# Reading a nanobody interface, one side chain at a time

Our target was a putative phage-related DNA-binding protein from Burkholderiaceae, possibly just one domain of it.

Here is the target sequence: MHRHVDTLPEVGHSRWRQIAPFVGVCRETWRKLCLSGRAPQPIQLSPRCTVWKNTEIHRYLSDPLRYRDG

And here is the starting nanobody: QVQLQESGGGLVQAGGSLRLSCTTSGFTSSRYTDSWFRQAPGEEREFVGAINWSGVMTDYADSVEGRFTISRDNAKNTFYLQMNSLKTEDTAVYYCARIDLGKPGYTSPSEYDVWGQGTQVTVSS

Structure prediction before any mutation:
């Protein structure tokens, strides 16, 4: 049985729970990748709202091992 | 070019607390991660912890997690290391450092080109 997985939007911003199904790493690993510039940088929209830009997430997903910030 | 300067080091009894500051000045055109390292005599610099440029993300070495907290106040161009429950093995020269996000990793001191001059922390029993 093939289960449909929601797609990550191409534009706008996503929170961790929207990103997690696509990146294949735990939140702790994602945080470390972000700190090292090997994953997209977080944007703080408000004190409790951290997001990532979808265009950068898709760029990461296209080649996770070669992704660099910038 | 960015410059970093540590302050707040000193002598403290085991179990005590101390807060270090790292004041940054100068210009950077890239995004970065700021970190604390420490070095005991005859040892290599050891990663203590890191904070991203906006202050949202932090990471810590296992040996200090739960006892040390990194924070920043970008209005003052300063980031901090709050050290609680200090142990004699925390005795070291503490350095702040900045790494551009284009570099491979923030836990390796060899990747950093920008360092402060260091501040001594001595924990007595």
């Amino acid at each position: 049985m093939h289960r449909h997985v929601d797609t990550l939007p191409e534009v706008g911003h996503s929170r961790w729970r929207q990103i997690a199904p696509f990146v294949g790493v735990c939140r702790e690993t994602w945080r470390k990748l972000c700190l090292s510039g090997r994953a997209p940088q977080p944007i703080q929209l408000s004190p409790r709202c951290t997001v990532w830009k979808n265009t950068e997430i898709h760029r990461y997903l296209s080649d996770p091992l070669r992704y660099r910030d910038g | 070019q960015v410059q970093l300067q540590e302050s707040g080091g000193g002598l403290v009894q085991a179990g005590g607390s101390l807060r270090l500051s790292c004041t940054t000045s100068g210009f950077t055109s890239s995004r970065y991660t700021d970190s604390w390292f420490r070095q005991a005599p005859g040892e290599e610099r050891e990663f203590v912890g890191a904070i991203n440029w906006s202050g949202v993300m932090t990471d810590y070495a296992d040996s200090v997690e739960g006892r040390f907290t990194i924070s920043r106040d970008n209005a003052k161009n300063t980031f901090y290391l709050q050290m609680n429950s200090l142990k004699t093995e925390d005795t070291a020269v503490y350095y702040c450092a900045r790494i551009d996000l284009g570099k491979p990793g923030y836990t390796s001191p060899s990747e950093y080109d920008v360092w402060g001059q260091g501040t001594q922390v001595t924990v007595s029993s």

The site took in a helical stretch of the target, including R31, K32, L35 and S36, along with nearby loop and strand residues such as Q41, P42, Q44 and D69. The nanobody faced it with all three binding loops, CDR1, CDR2 and CDR3. Numbering runs sequentially along each chain and follows no antibody convention.

The structures were computed, so take every effect on binding as a prediction rather than a measurement. Each design made one replacement in the best binder so far, which I will call the baseline.

## CDR2 and the surface around target P42

Let us begin with M57W, after which predicted binding was weaker. The binder's methionine had rested against target R31, L35, P42 and W52, whereas the tryptophan design could not be placed reliably. A flexible chain can bend among such neighbours, and a broad, rigid ring probably could not. M57 stayed.

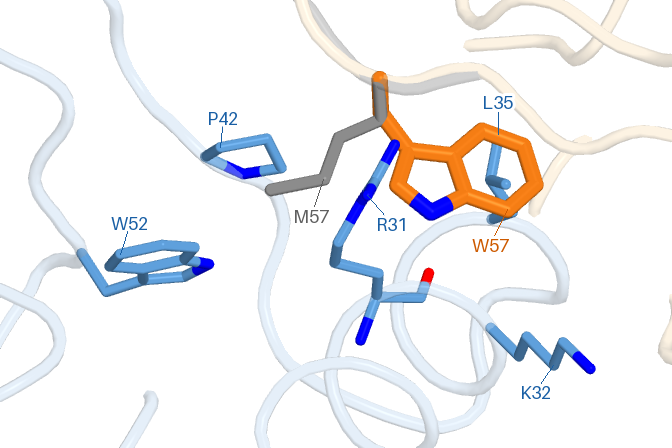
M57W laid onto the earlier pose beside target R31, K32, L35, P42 and W52, with the old side chain gray, the new one orange and target residues blue. Only one of the repeated predictions is pictured each time, with dashes for its possible hydrogen bonds; the discussion ignores those that don't recur across predictions.

Next came S54N, and its predicted binding was greatly improved. Serine had made no lasting contact, while asparagine formed a hydrogen bond to the backbone of target P42. Its amide extends farther than a serine hydroxyl, which plausibly let it bridge the gap. This design became the baseline.

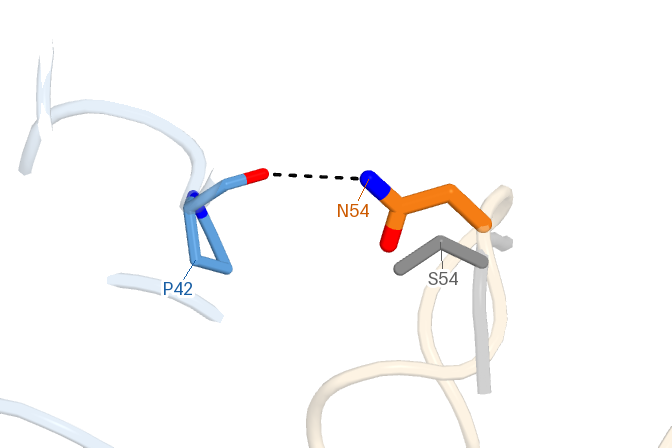
S54N beside target P42.

## CDR3 and the target helix

Y106W made predicted binding much weaker. The binder's tyrosine had lain against target L35 and S36, and with tryptophan no dependable arrangement of the complex emerged. Being aromatic was evidently not enough, perhaps because the fused rings had the wrong outline for this surface.

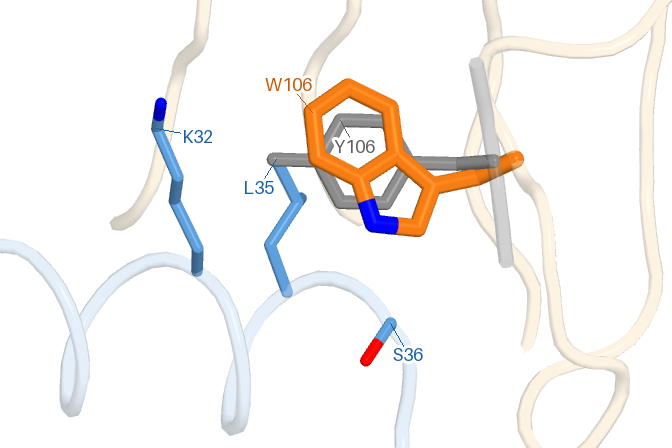
Y106W with target K32, L35 and S36.

Then consider Y106L and its predicted consequence for complex formation: a large loss. Leucine still met target L35 but gave up S36. Elsewhere, binder M57, D59 and L101 gained contact with target C34, R31 and S36, respectively, while the hydrogen bonds from binder N54 to target P42 and from the binder's K103 backbone to target R38 disappeared.

With a larger and a smaller side chain both faring badly, I would infer that tyrosine's particular shape, and possibly its hydroxyl, suited the helix. The baseline kept Y106.

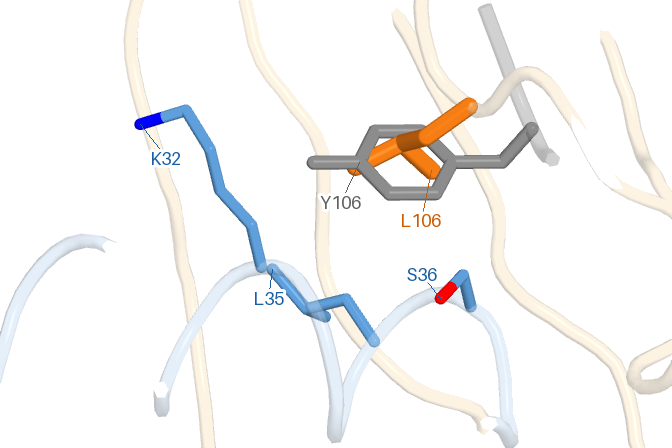
Y106L with target K32, L35 and S36.

After D100K, binding was predicted to be stronger. Neither the aspartate nor the lysine held a steady contact with the target, but the neighbouring binder residue, L101, now reached target S36. Reversing the charge may have altered how the loop sat, although the contacts do not establish a cause. K100 joined N54 in the baseline.

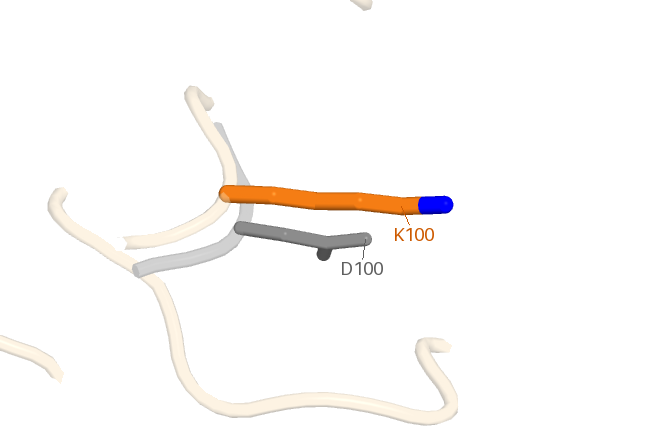
D100K, with no target residue close enough to be drawn.

## CDR2 facing target L35

In predicted binding, the T58S design was essentially unchanged. Threonine had only grazed target R31 and L35, and serine made a hydrogen bond to that arginine through its backbone. Such a bond needs no particular side chain, which may be why losing a methyl group mattered little. T58 remained.

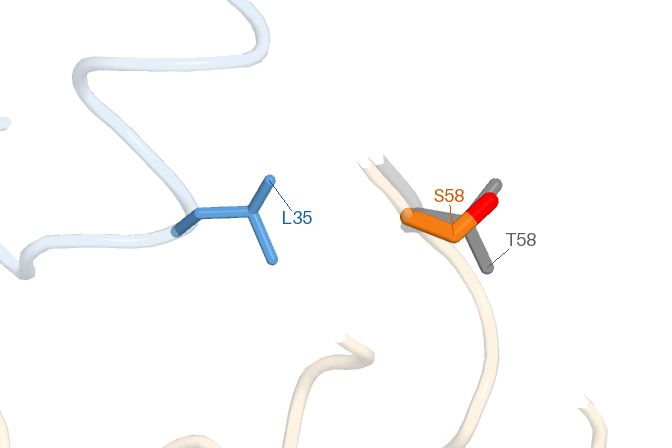
T58S beside target L35.

N52L made modelled binding much stronger. The binder's asparagine had merely brushed target L35, Q41 and P42, while leucine settled against L35 and P42. Notice that the old and new side chains are similar in size. The likely difference was chemical: a polar amide gave way to hydrocarbon, facing the nonpolar surfaces of a leucine and a proline. L52 was carried forward with N54 and K100.

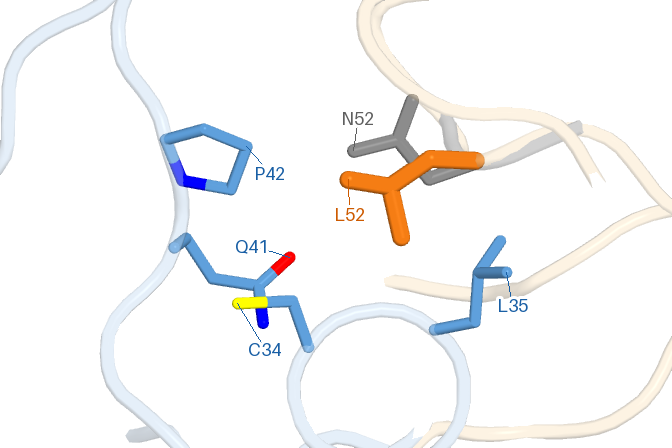
N52L with target C34, L35, Q41 and P42.

## The three loops around the end of the helix

For T33F, in CDR1, the predicted consequence was a large loss of binding. Threonine had hydrogen-bonded to the backbone of target L35, and the phenylalanine design found no convincing position on the target. The ring offered no hydroxyl and demanded more room, and either could have been responsible. T33 was retained.

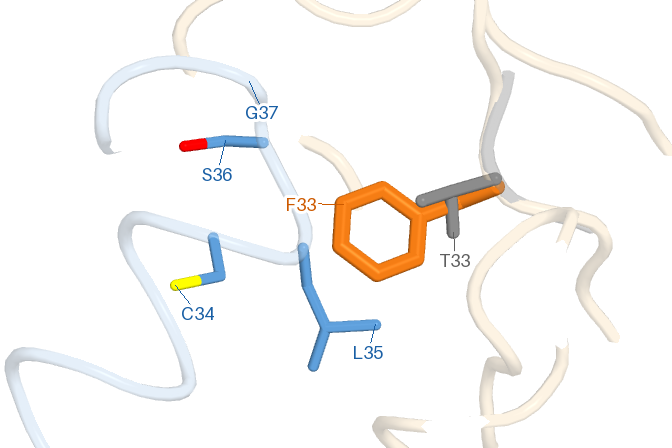
T33F laid onto the earlier pose, with target C34, L35, S36 and G37.

Over in CDR3, predicted binding after L101P was weaker. Leucine had spread across target S36, G37, Q41 and D69, but proline only skimmed S36 and G37. Its side chain curls back onto the backbone, so it probably lacked the reach. A new contact between binder W53 and target Q41 did not make up the difference, and the baseline stood.

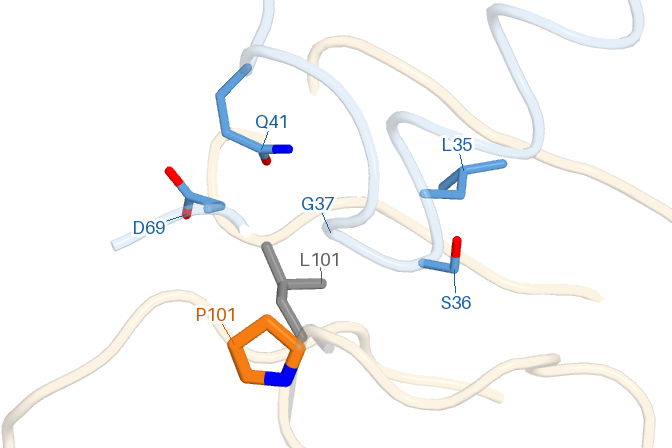
L101P with target L35, S36, G37, Q41 and D69.

Back in CDR2, the L52F design was badly impaired in predicted binding. Where leucine had fitted against target L35 and P42, phenylalanine left the placement of the binder uncertain. Set beside the asparagine result, this suggests a space that welcomed a nonpolar group but had limited room. L52 stayed.

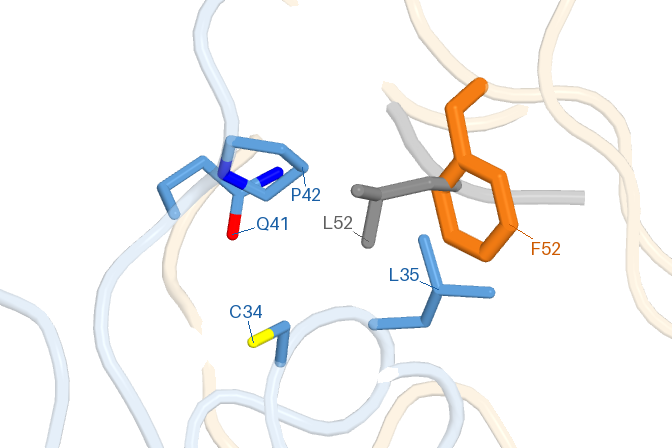
L52F with target C34, L35, Q41 and P42.

L101I made computed binding much weaker. Yet isoleucine touched the same target residues as leucine, namely S36, G37, Q41 and D69, so the contacts do not explain the result. Isoleucine branches closer to the backbone and, like proline, restricts it more than leucine does. That might have disturbed the loop, but it is only a guess. The baseline kept L101.

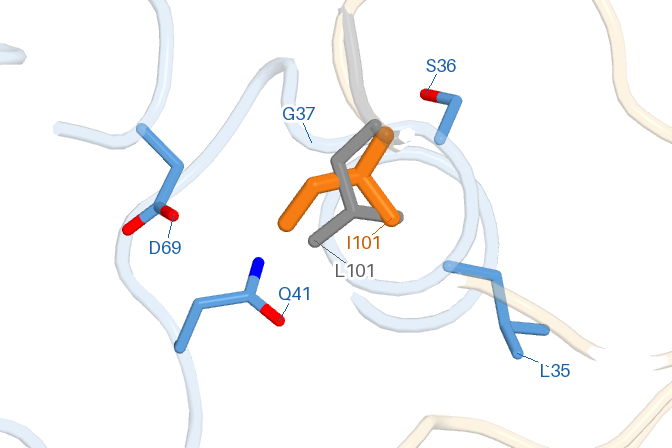
L101I with target L35, S36, G37, Q41 and D69.

## CDR3 beside target R38

Now take P104S and its expected effect on complex formation: about no difference. Proline had made only glancing contact with target R38, and serine hydrogen-bonded to it through the binder's backbone. Any benefit may have been offset by a looser loop once the proline ring was gone. An added hydrogen bond thus did not guarantee a better design, and P104 remained.

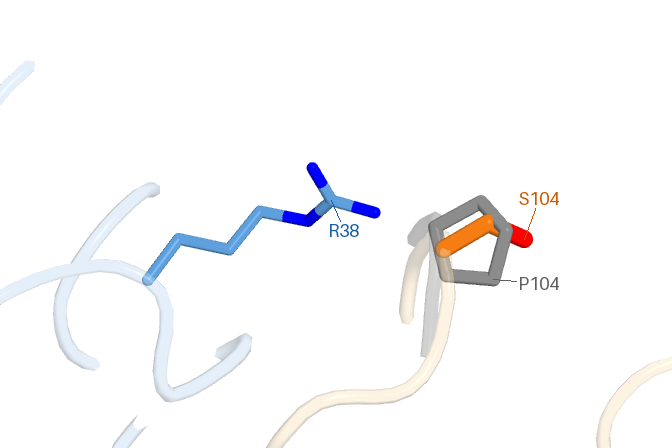
P104S beside target R38.

## CDR2 and CDR1 along the helix

Predicted binding after I51V was about the same. Both isoleucine and valine sat at the very edge of contact with target L35, so trimming one carbon presumably removed little from the interface. The replacement was not carried forward.

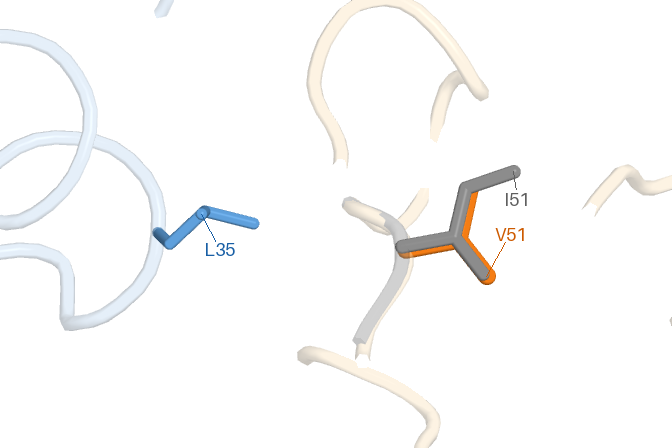
I51V beside target L35.

The D59L design was severely impaired in modelled binding. In this baseline, the binder's aspartate formed a salt bridge with target R31. Leucine instead leaned on target K32 and L35. Meanwhile, binder T58 lost its backbone hydrogen bond to target R31, and binder Y106 lost contact with target K32. A bulky nonpolar group may have sat poorly beside these charged residues and unsettled its neighbours. D59 stayed.

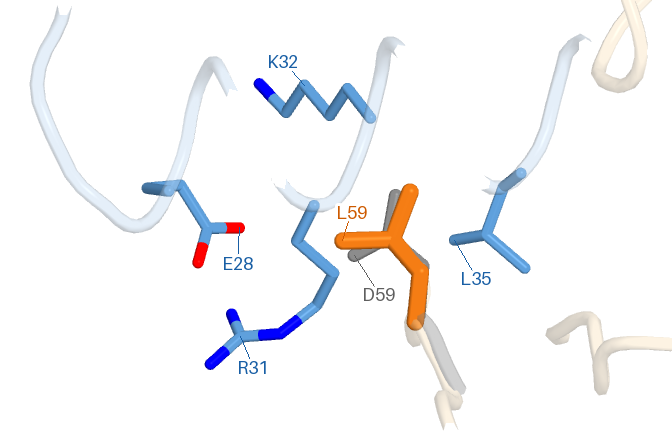
D59L with target E28, R31, K32 and L35.

T33V made predicted binding weaker. Valine has nearly the shape of threonine, with a methyl in place of the hydroxyl. The hydrogen bond to the backbone of target L35 gave way to a faint touch, and binder L101 and Y106 lost their respective contacts with target S36 and K32. Because size hardly changed, the missing hydroxyl was the likely cause. The baseline was left as it was.

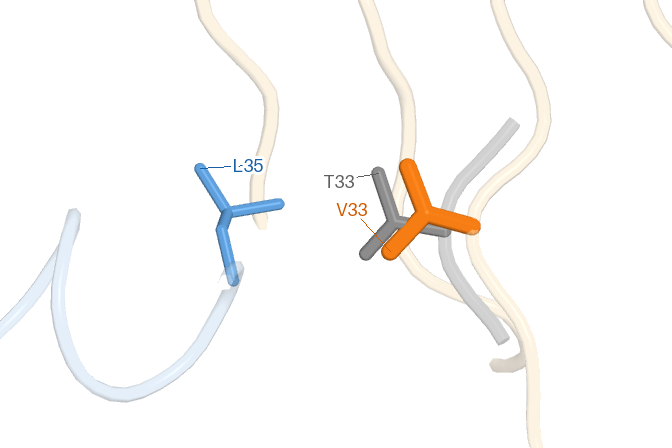
T33V beside target L35.

As for D59S, the predicted consequence for complex formation was little or none. Serine gave up the salt bridge with target R31 and scarcely reached target L35, and the backbone bond from binder T58 to target R31 went too.

Both interactions had also vanished with leucine, so their loss alone seems unable to explain that design's large drop. More likely, this position tolerated a small polar group and objected to a larger greasy one. With no gain from serine, the baseline kept D59.

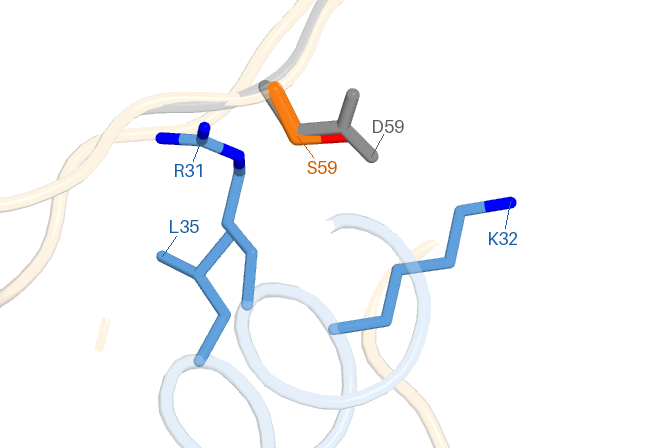
D59S with target R31, K32 and L35.

After T33I, predicted binding was much weaker. Isoleucine pressed against target L35 but could not replace threonine's hydrogen bond to its backbone. Binder L101 again lost target S36, and binder Y106 lost target K32. Every replacement here removed the hydroxyl, and the larger ones, isoleucine and phenylalanine, fared worst, which suggests that bulk added a further cost. T33 stayed.

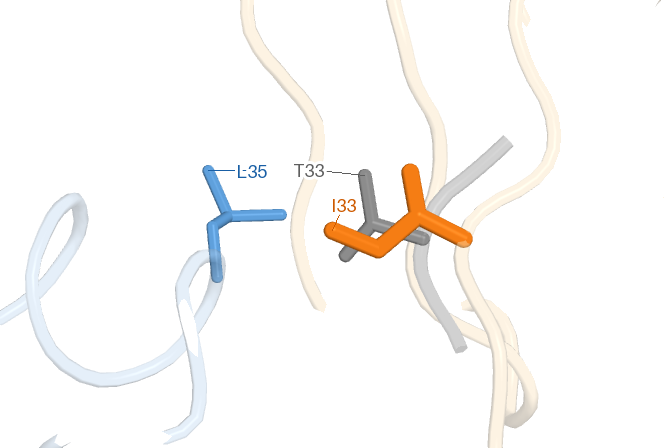
T33I beside target L35.

## The whole interface

The best design overall carried N52L, S54N and D100K. Its predicted binding was far better than that of the starting nanobody, and its interface was modelled with confidence.

Here is its sequence: QVQLQESGGGLVQAGGSLRLSCTTSGFTSSRYTDSWFRQAPGEEREFVGAILWNGVMTDYADSVEGRFTISRDNAKNTFYLQMNSLKTEDTAVYYCARIKLGKPGYTSPSEYDVWGQGTQVTVSS

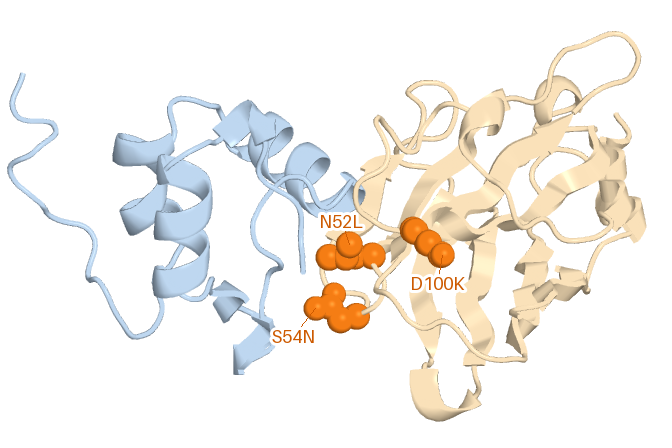
The whole final complex, with the target pale blue, the binder pale orange and the side chains from N52L, S54N and D100K as orange spheres.

So what did this target want from a binder? The predictions favored closely fitted nonpolar side chains around target L35 and P42, supplied by binder L52 and the flexible M57. In CDR3 they favored leucine at 101, lying across target S36, G37, Q41 and D69, and tyrosine at 106 against the helix. They also favored compact polar groups that could reach the target's backbone, binder T33 for L35 and binder N54 for P42, and they preferred lysine to aspartate at binder position 100, despite its lack of steady contact.

The final model also paired binder R31 with target D69 in a salt bridge, hydrogen-bonded binder W53 and G102 to target Q41 and S36, respectively, and set binder V56 against target P42 and Q44, although none of those binder positions was varied. Modest replacements at binder positions 51, 58, 59 and 104 made little predicted difference.

What the predictions disfavored in the binder was larger aromatic side chains at 33, 52, 57 and 106, loss of the hydroxyl at 33, leucine at 59 or 106, and proline or isoleucine at 101. Nonpolar surface appeared to help only where its size and shape fitted and where it displaced no useful polar group.